The target is an HNH endonuclease from Turneriella parva.

Target sequence: MFYSLMGSGDSYKFTAKDFYTLLDKQQYRCRLSGRELTPENTDGEHILPLELGGQHQPENICLVVRDVARLKRHLTEQAVVELCYDILKNRGLEFDFNVSKVS

Starting nanobody, numbered sequentially along the chain: QVQLQESGGGLVQAGGSLRLSCAASGRTSSILEMGWFRQAPGKEREFVAAIDWSDGTTNYADSVKGRFTISRDNAKNTVYLQMNSLKPEDTAVYYCAAFVLLDGRTLRPYWGQGTQVTVSS

The two are predicted to dock like this:
Amino acid sequence: MFYSLMGSGDSYKFTAKDFYTLLDKQQYRCRLSGRELTPENTDGEHILPLELGGQHQPENICLVVRDVARLKRHLTEQAVVELCYDILKNRGLEFDFNVSKVS
Amino acid sequence: QVQLQESGGGLVQAGGSLRLSCAASGRTSSILEMGWFRQAPGKEREFVAAIDWSDGTTNYADSVKGRFTISRDNAKNTVYLQMNSLKPEDTAVYYCAAFVLLDGRTLRPYWGQGTQVTVSS
């Protein structure tokens, strides 16, 4: 049942080798936050969520720190960035952050 | 959660053999793949070998092809690494890994605590 959505025979499978290759390509940095990736904090996520028409293909998979994975879930990268900016714009000064957009 | 326990490491002469074992416990029904990585002092953890948990497809790093064989026992949730023709360059801590799909979307690696393999010349 689980694999019926991935298609048969021709479906891409994300492997341990792919995970290691992607770590190297990302220079051991989280795609979104830039935080260091360690063996213990890294998750694989779809860049464009499957729910939004993203495909399970190597070009649509990235590595992020787990906290980012929990924040991103079904959102696009742009939506995550915009949400983070809105939070900081509204509440950032309470936490010693002052942010602005590049116009 | 998935817990992994490695065993079988040790000291061996160059040209010798060792067999590593890794038993998985906990929520093992979502394991997609299990494998081995290794880390030498001052280096990043590197891929060694992996086996797909459903169809048994194997993959190996070029540096170990023809010398190492990965296998599985699905009934025991255990993966094995047979290491033959060992070289001093194979000296490292060997980590078992399990790649798990969480909530139908997140690809998460779980790691064991590691087992030391030392190959003397």

All the structures and outcomes here come from computation, so every shift in binding is a prediction that nobody has measured.

We begin with D52G+P109N. The binder's D52, in CDR2, forms a salt bridge with target K13, and its P109, in CDR3, rests against target F19. The prediction is essentially level, so the starting design remains the incumbent. G52 makes no lasting contact, and N109 only grazes target A16, F19 and Y20. Perhaps the binder's D55, which also pairs with K13, makes the lost bridge dispensable.

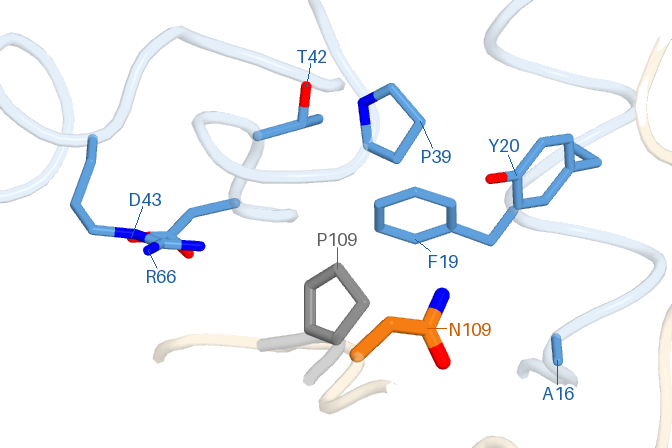
P109N beside target F19, Y20 and A16, with the old side chain in gray, the new one in orange and target residues in blue. Each close-up shows one of several predicted models, with close polar atoms joined by dashes; the text counts only contacts that most of the models share.

The next step is S54G+R108E. In CDR2, S54 just brushes target K13. In CDR3, R108 bridges to target D43 and lies against R66, near the positive charge of R70. The result is a far poorer predicted binder, with no reliable placement on the target. A glutamate facing D43 would turn attraction into repulsion, a plausible cause, although the added glycine may matter too.

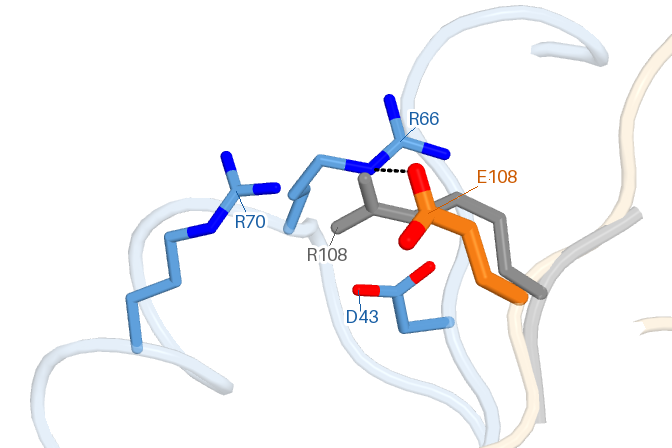
R108E with target D43, R66 and R70.

Now take D55W alone, replacing the other CDR2 aspartate paired with target K13. It comes out behind in the prediction. The tryptophan hardly reaches the lysine, so it seems to give up a salt bridge and bring little in return.

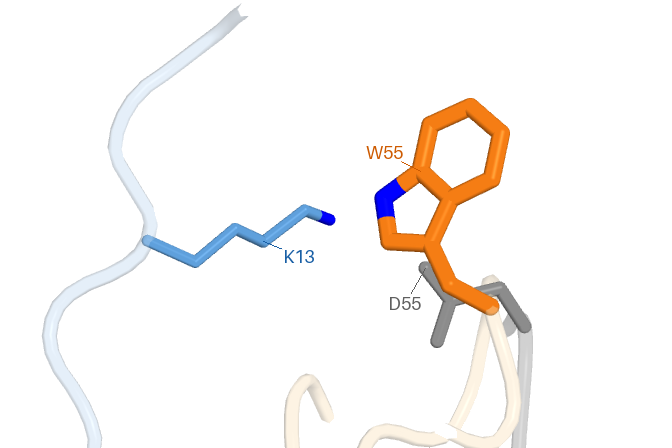
D55W next to target K13.

E33N+T106Y involves two loops. CDR1's E33 lies against target T15 and A16, hydrogen bonding to the A16 backbone, while CDR3's T106 touches target D43 and hydrogen bonds to E45. Here we get a predicted loss. N33 bonds to the backbones of target F14 and A16, and Y106 leaves its old partners for target A69. The bulky ring may fit poorly along the target's strand, but we cannot separate the two changes.

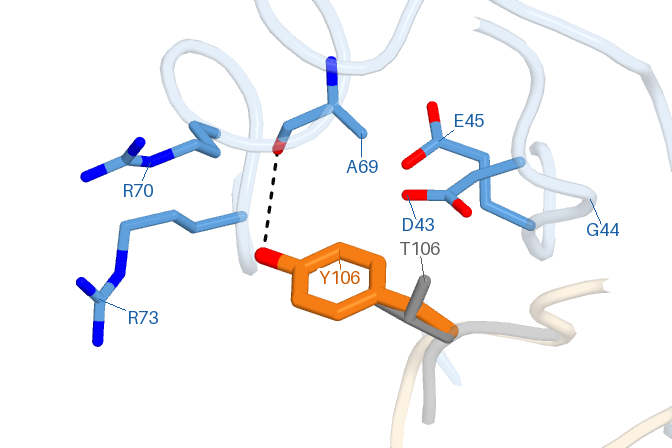
T106Y among target D43, E45 and A69.

With N59Y+R108M, we change a CDR2 asparagine that skims target T15, along with the arginine that pairs with target D43. The design falls far behind in the prediction and finds no dependable pose. Methionine offers a long side chain without the charge, which suggests that length is not enough, though the tyrosine could also be responsible.

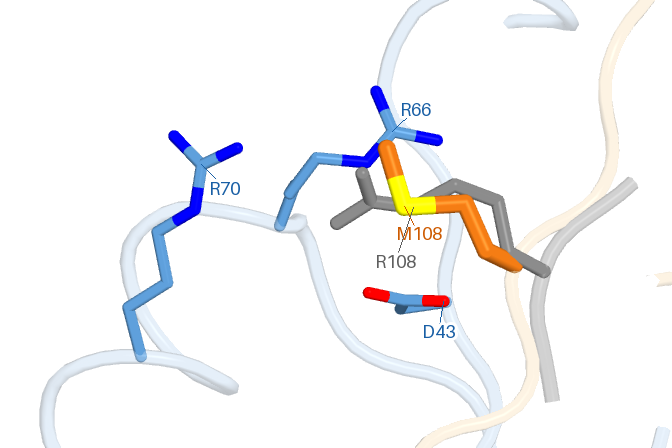
R108M with target D43, R66 and R70.

R108F+P109N alters CDR3 neighbors, the binder's partners for target D43 and F19 respectively. The predicted loss is large, and the complex cannot be modelled with confidence. Since P109N was tolerated alongside D52G, suspicion falls on losing the arginine, possibly compounded by a looser loop without its proline.

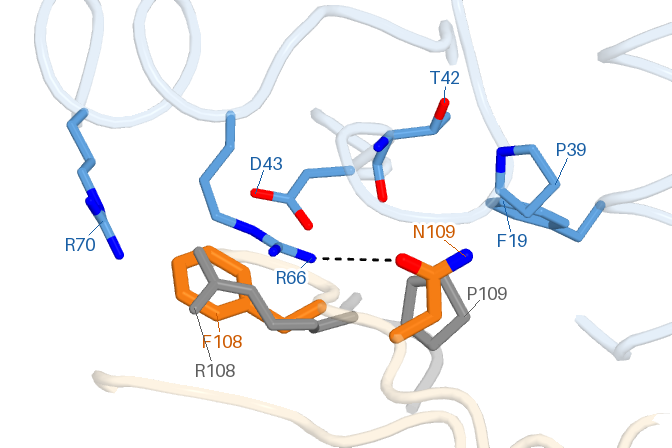
R108F+P109N near target F19, D43, R66 and R70.

Then comes F99I+L101V, both in CDR3. F99 sits against target A16 and F19, and L101 against target F2. Predicted binding is about unchanged, and the incumbent stays. I99 now meets target T15 and A16, and V101 moves to target L5 and M6. Some framework contacts disappear while others form in the loops, so this looks like an even trade.

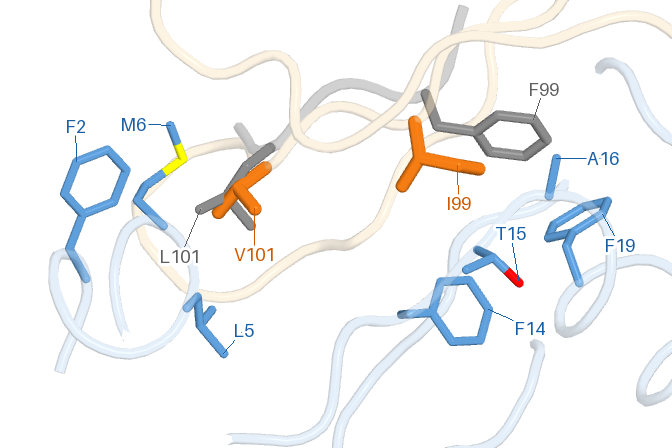
F99I+L101V with target F2, L5, M6, T15, A16 and F19.

Staying in CDR3, consider L101W+G104M. The leucine touches target F2, and the glycine has no persistent partner. This is a much better predicted binder, and it becomes the incumbent. W101 keeps F2 and reaches target H46 and H56, while M104 settles against target F2 and L5. A broad ring and a flexible, oily side chain probably bury more of the surface around the target's N-terminal helix. The credit belongs to the pair.

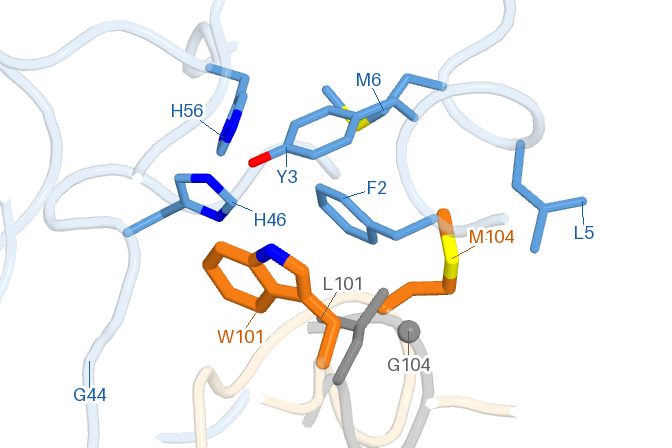
L101W+G104M with target F2, L5, H46 and H56.

On that background we try L107Y. This CDR3 leucine nestles against target F14, F19 and G44, and its backbone hydrogen bonds to that of G44. The tyrosine comes out ahead in the prediction and is carried forward. Its partners are the same, and the binder's T106 actually loses its bond to target E45, so the contacts alone do not explain the gain. An aromatic ring may simply fill the space by the two phenylalanines more fully.

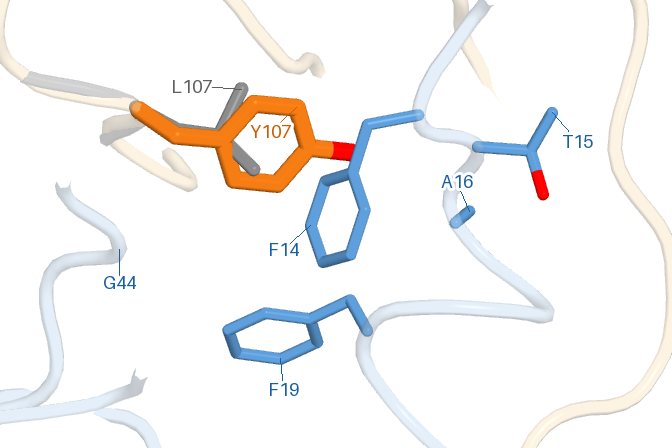
L107Y against target F14, F19 and G44.

S54D returns us to the CDR2 serine at the fringe of target K13. The prediction hardly moves, and we keep the serine. You might expect another salt bridge, but the aspartate forms no stable contact, perhaps because the binder's D52 and D55 already serve that lysine.

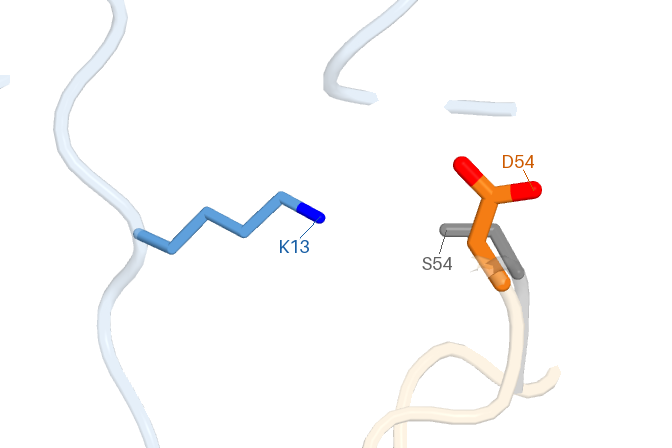
S54D and target K13.

Next is R105Y+Y107S. In CDR3, R105 pairs with target E51 while lying against the similarly charged R73, and Y107 occupies the site by target F14 and F19. We see a steep predicted loss, with no trustworthy pose. Serine would leave that hydrophobic site mostly empty, though removing the salt bridge may contribute.

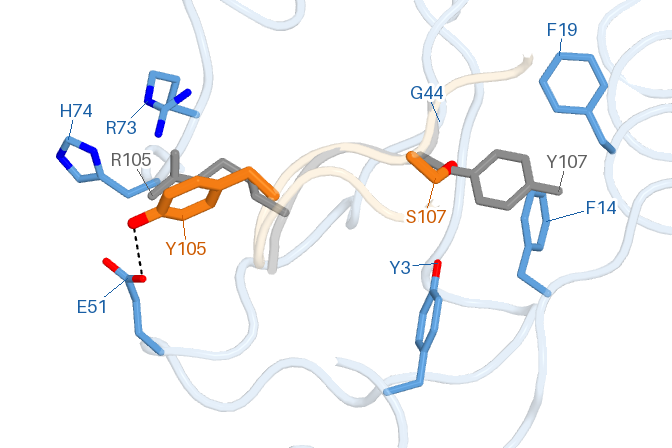
R105Y+Y107S with target F14, F19, E51 and R73.

In L32I+S54A, the CDR1 leucine lightly touches target M1, F2 and Y3, and the CDR2 serine lightly touches target K13. The pair gives a predicted gain and takes over as incumbent. I32 only brushes Y3, and A54 has no regular partner. The contacts offer no explanation, although an effect on loop shape is conceivable.

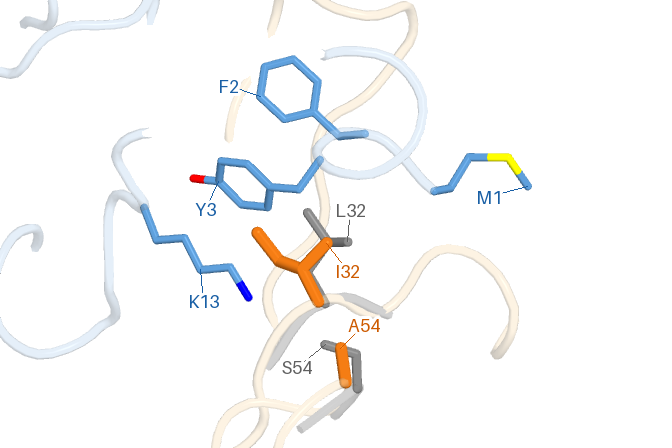
L32I+S54A near target M1, F2, Y3 and K13.

S29T+Y107G changes a CDR1 serine in glancing contact with target M1, together with the tyrosine beside target F14 and F19. This is a much poorer predicted binder, and its placement is uncertain. Serine to threonine at the edge is a mild swap, so the likelier cause is glycine, which removes the ring and makes the backbone more flexible.

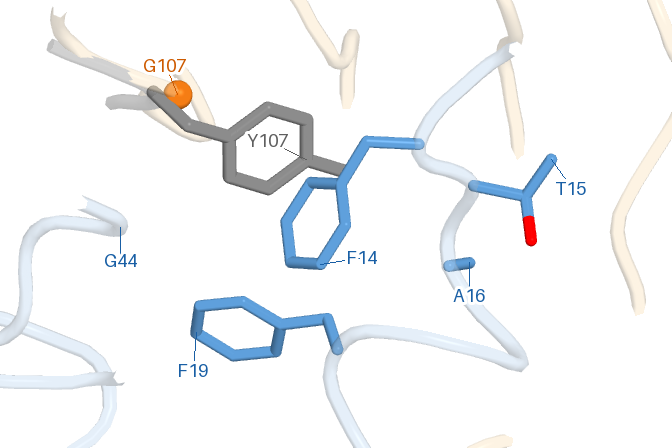
Y107G with target F14, F19 and G44.

We move to D52R+T106S, where the aspartate bridges to target K13 and the threonine leans on target D43. In the prediction, it comes out behind. S106 keeps D43 and restores the hydrogen bond to target E45, but R52 puts a positive charge against K13. Repulsion is a reasonable suspect, since merely removing the charge was tolerated earlier, though neither change is tested alone.

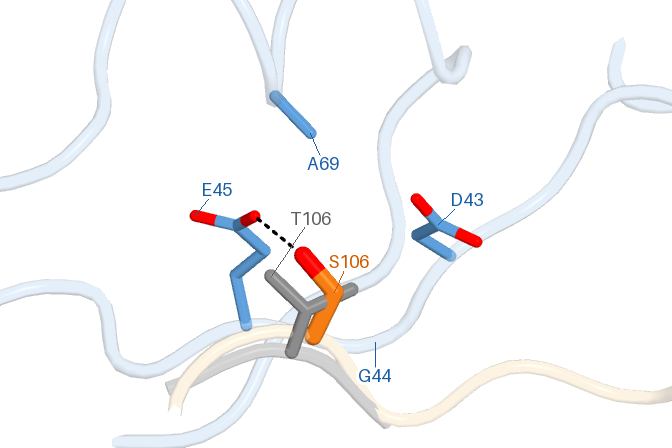
T106S beside target D43 and E45.

W101L+M104G puts the original residues back. At this point W101 contacts target F2, Y3, H46 and H56, and M104 contacts target F2 and L5. The outcome is a predicted loss. Neither restored residue holds on to the target, which supports the idea that the larger pair helps by covering this patch.

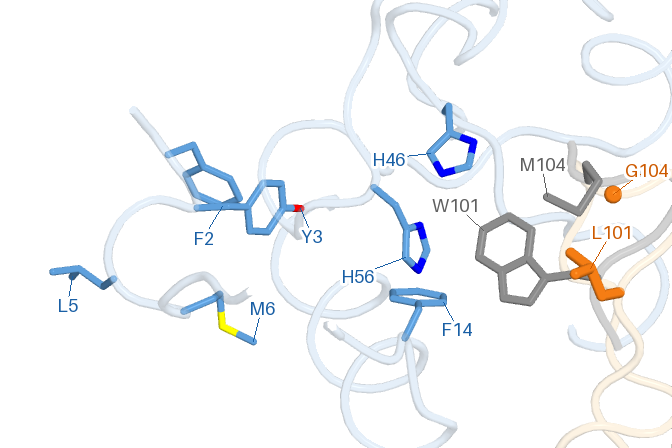
W101L+M104G with target F2, Y3, L5, H46 and H56.

Now Y107D, a single change to the residue lying against target F14, F19 and G44. It lands far behind in the prediction, without a convincing pose. This time position 107 alone is responsible. Burying a short, charged side chain beside phenylalanines is probably costly, and the serine and glycine variants also fit a need for hydrophobic bulk.

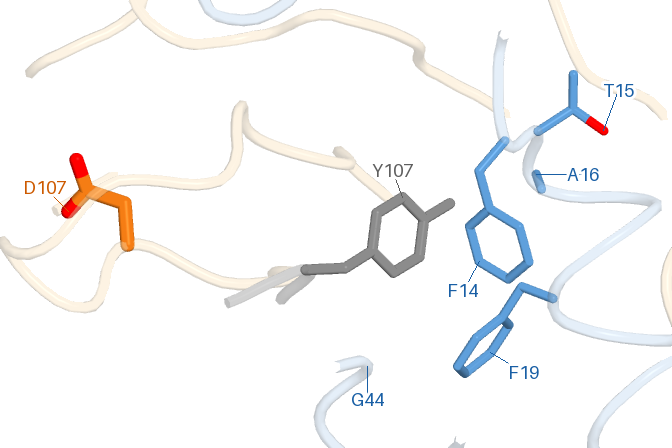
Y107D laid onto the earlier design's pose, with target F14, F19 and G44.

R105H+R108F replaces both CDR3 arginines. In the incumbent, R105 lies against target R73, while R108 bridges to target D43 and touches R66. The variant is a poorer predicted binder. H105 hydrogen bonds to target E51, and F108 keeps R66 but loses the salt bridge, the likeliest cost. Unlike the earlier R108F variant, this one retains a pose, perhaps because P109 is intact or the rest of CDR3 now provides more support.

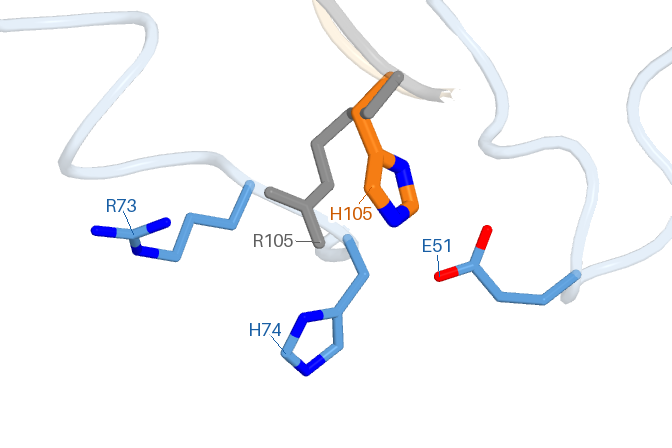
R105H with target E51, R73 and H74.

The best design overall is therefore the incumbent carrying L32I+S54A+L101W+G104M+L107Y. It is a far better predicted binder than the start, with a confidently modelled interface.

Final sequence: QVQLQESGGGLVQAGGSLRLSCAASGRTSSIIEMGWFRQAPGKEREFVAAIDWADGTTNYADSVKGRFTISRDNAKNTVYLQMNSLKPEDTAVYYCAAFVWLDMRTYRPYWGQGTQVTVSS

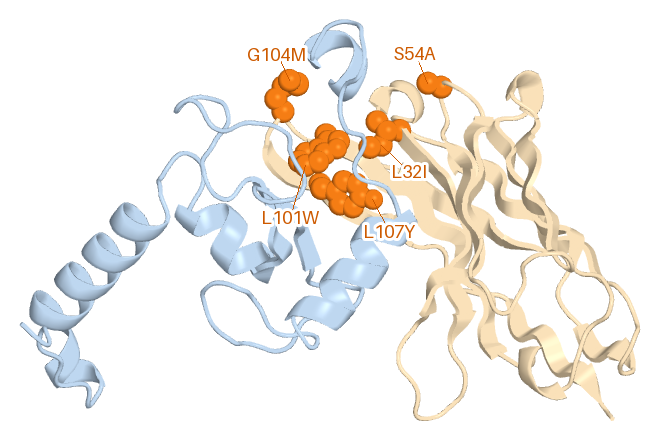
The whole final complex, with the target in pale blue, the binder in pale orange and side chains that differ from the start as orange spheres.

So what does this target want? The predictions chiefly favor hydrophobic bulk in CDR3. Binder position 107 does best with tyrosine, among the residues tried, against target F14 and F19, with its backbone bonded to G44. Tryptophan at 101 and methionine at 104 together cover target F2, Y3, L5, H46 and H56.

They also favor keeping the binder's R108 opposite target D43 and its D55 opposite target K13. Every design lacking R108 fares worse, although each carries a second change. Isoleucine at binder position 32 and alanine at 54 help as a pair, for unclear reasons. The framework contributes contacts too, with F37 and F47 against target A16 and Y20, and R45 and W111 around target P39 and E40, but no step tests these.

The predictions argue against small or charged residues at binder position 107, shrinking 101 and 104 together, and trading the aspartate at 55 for bulk. More tentatively, they discourage a positive charge facing target K13 and a large ring at binder position 106.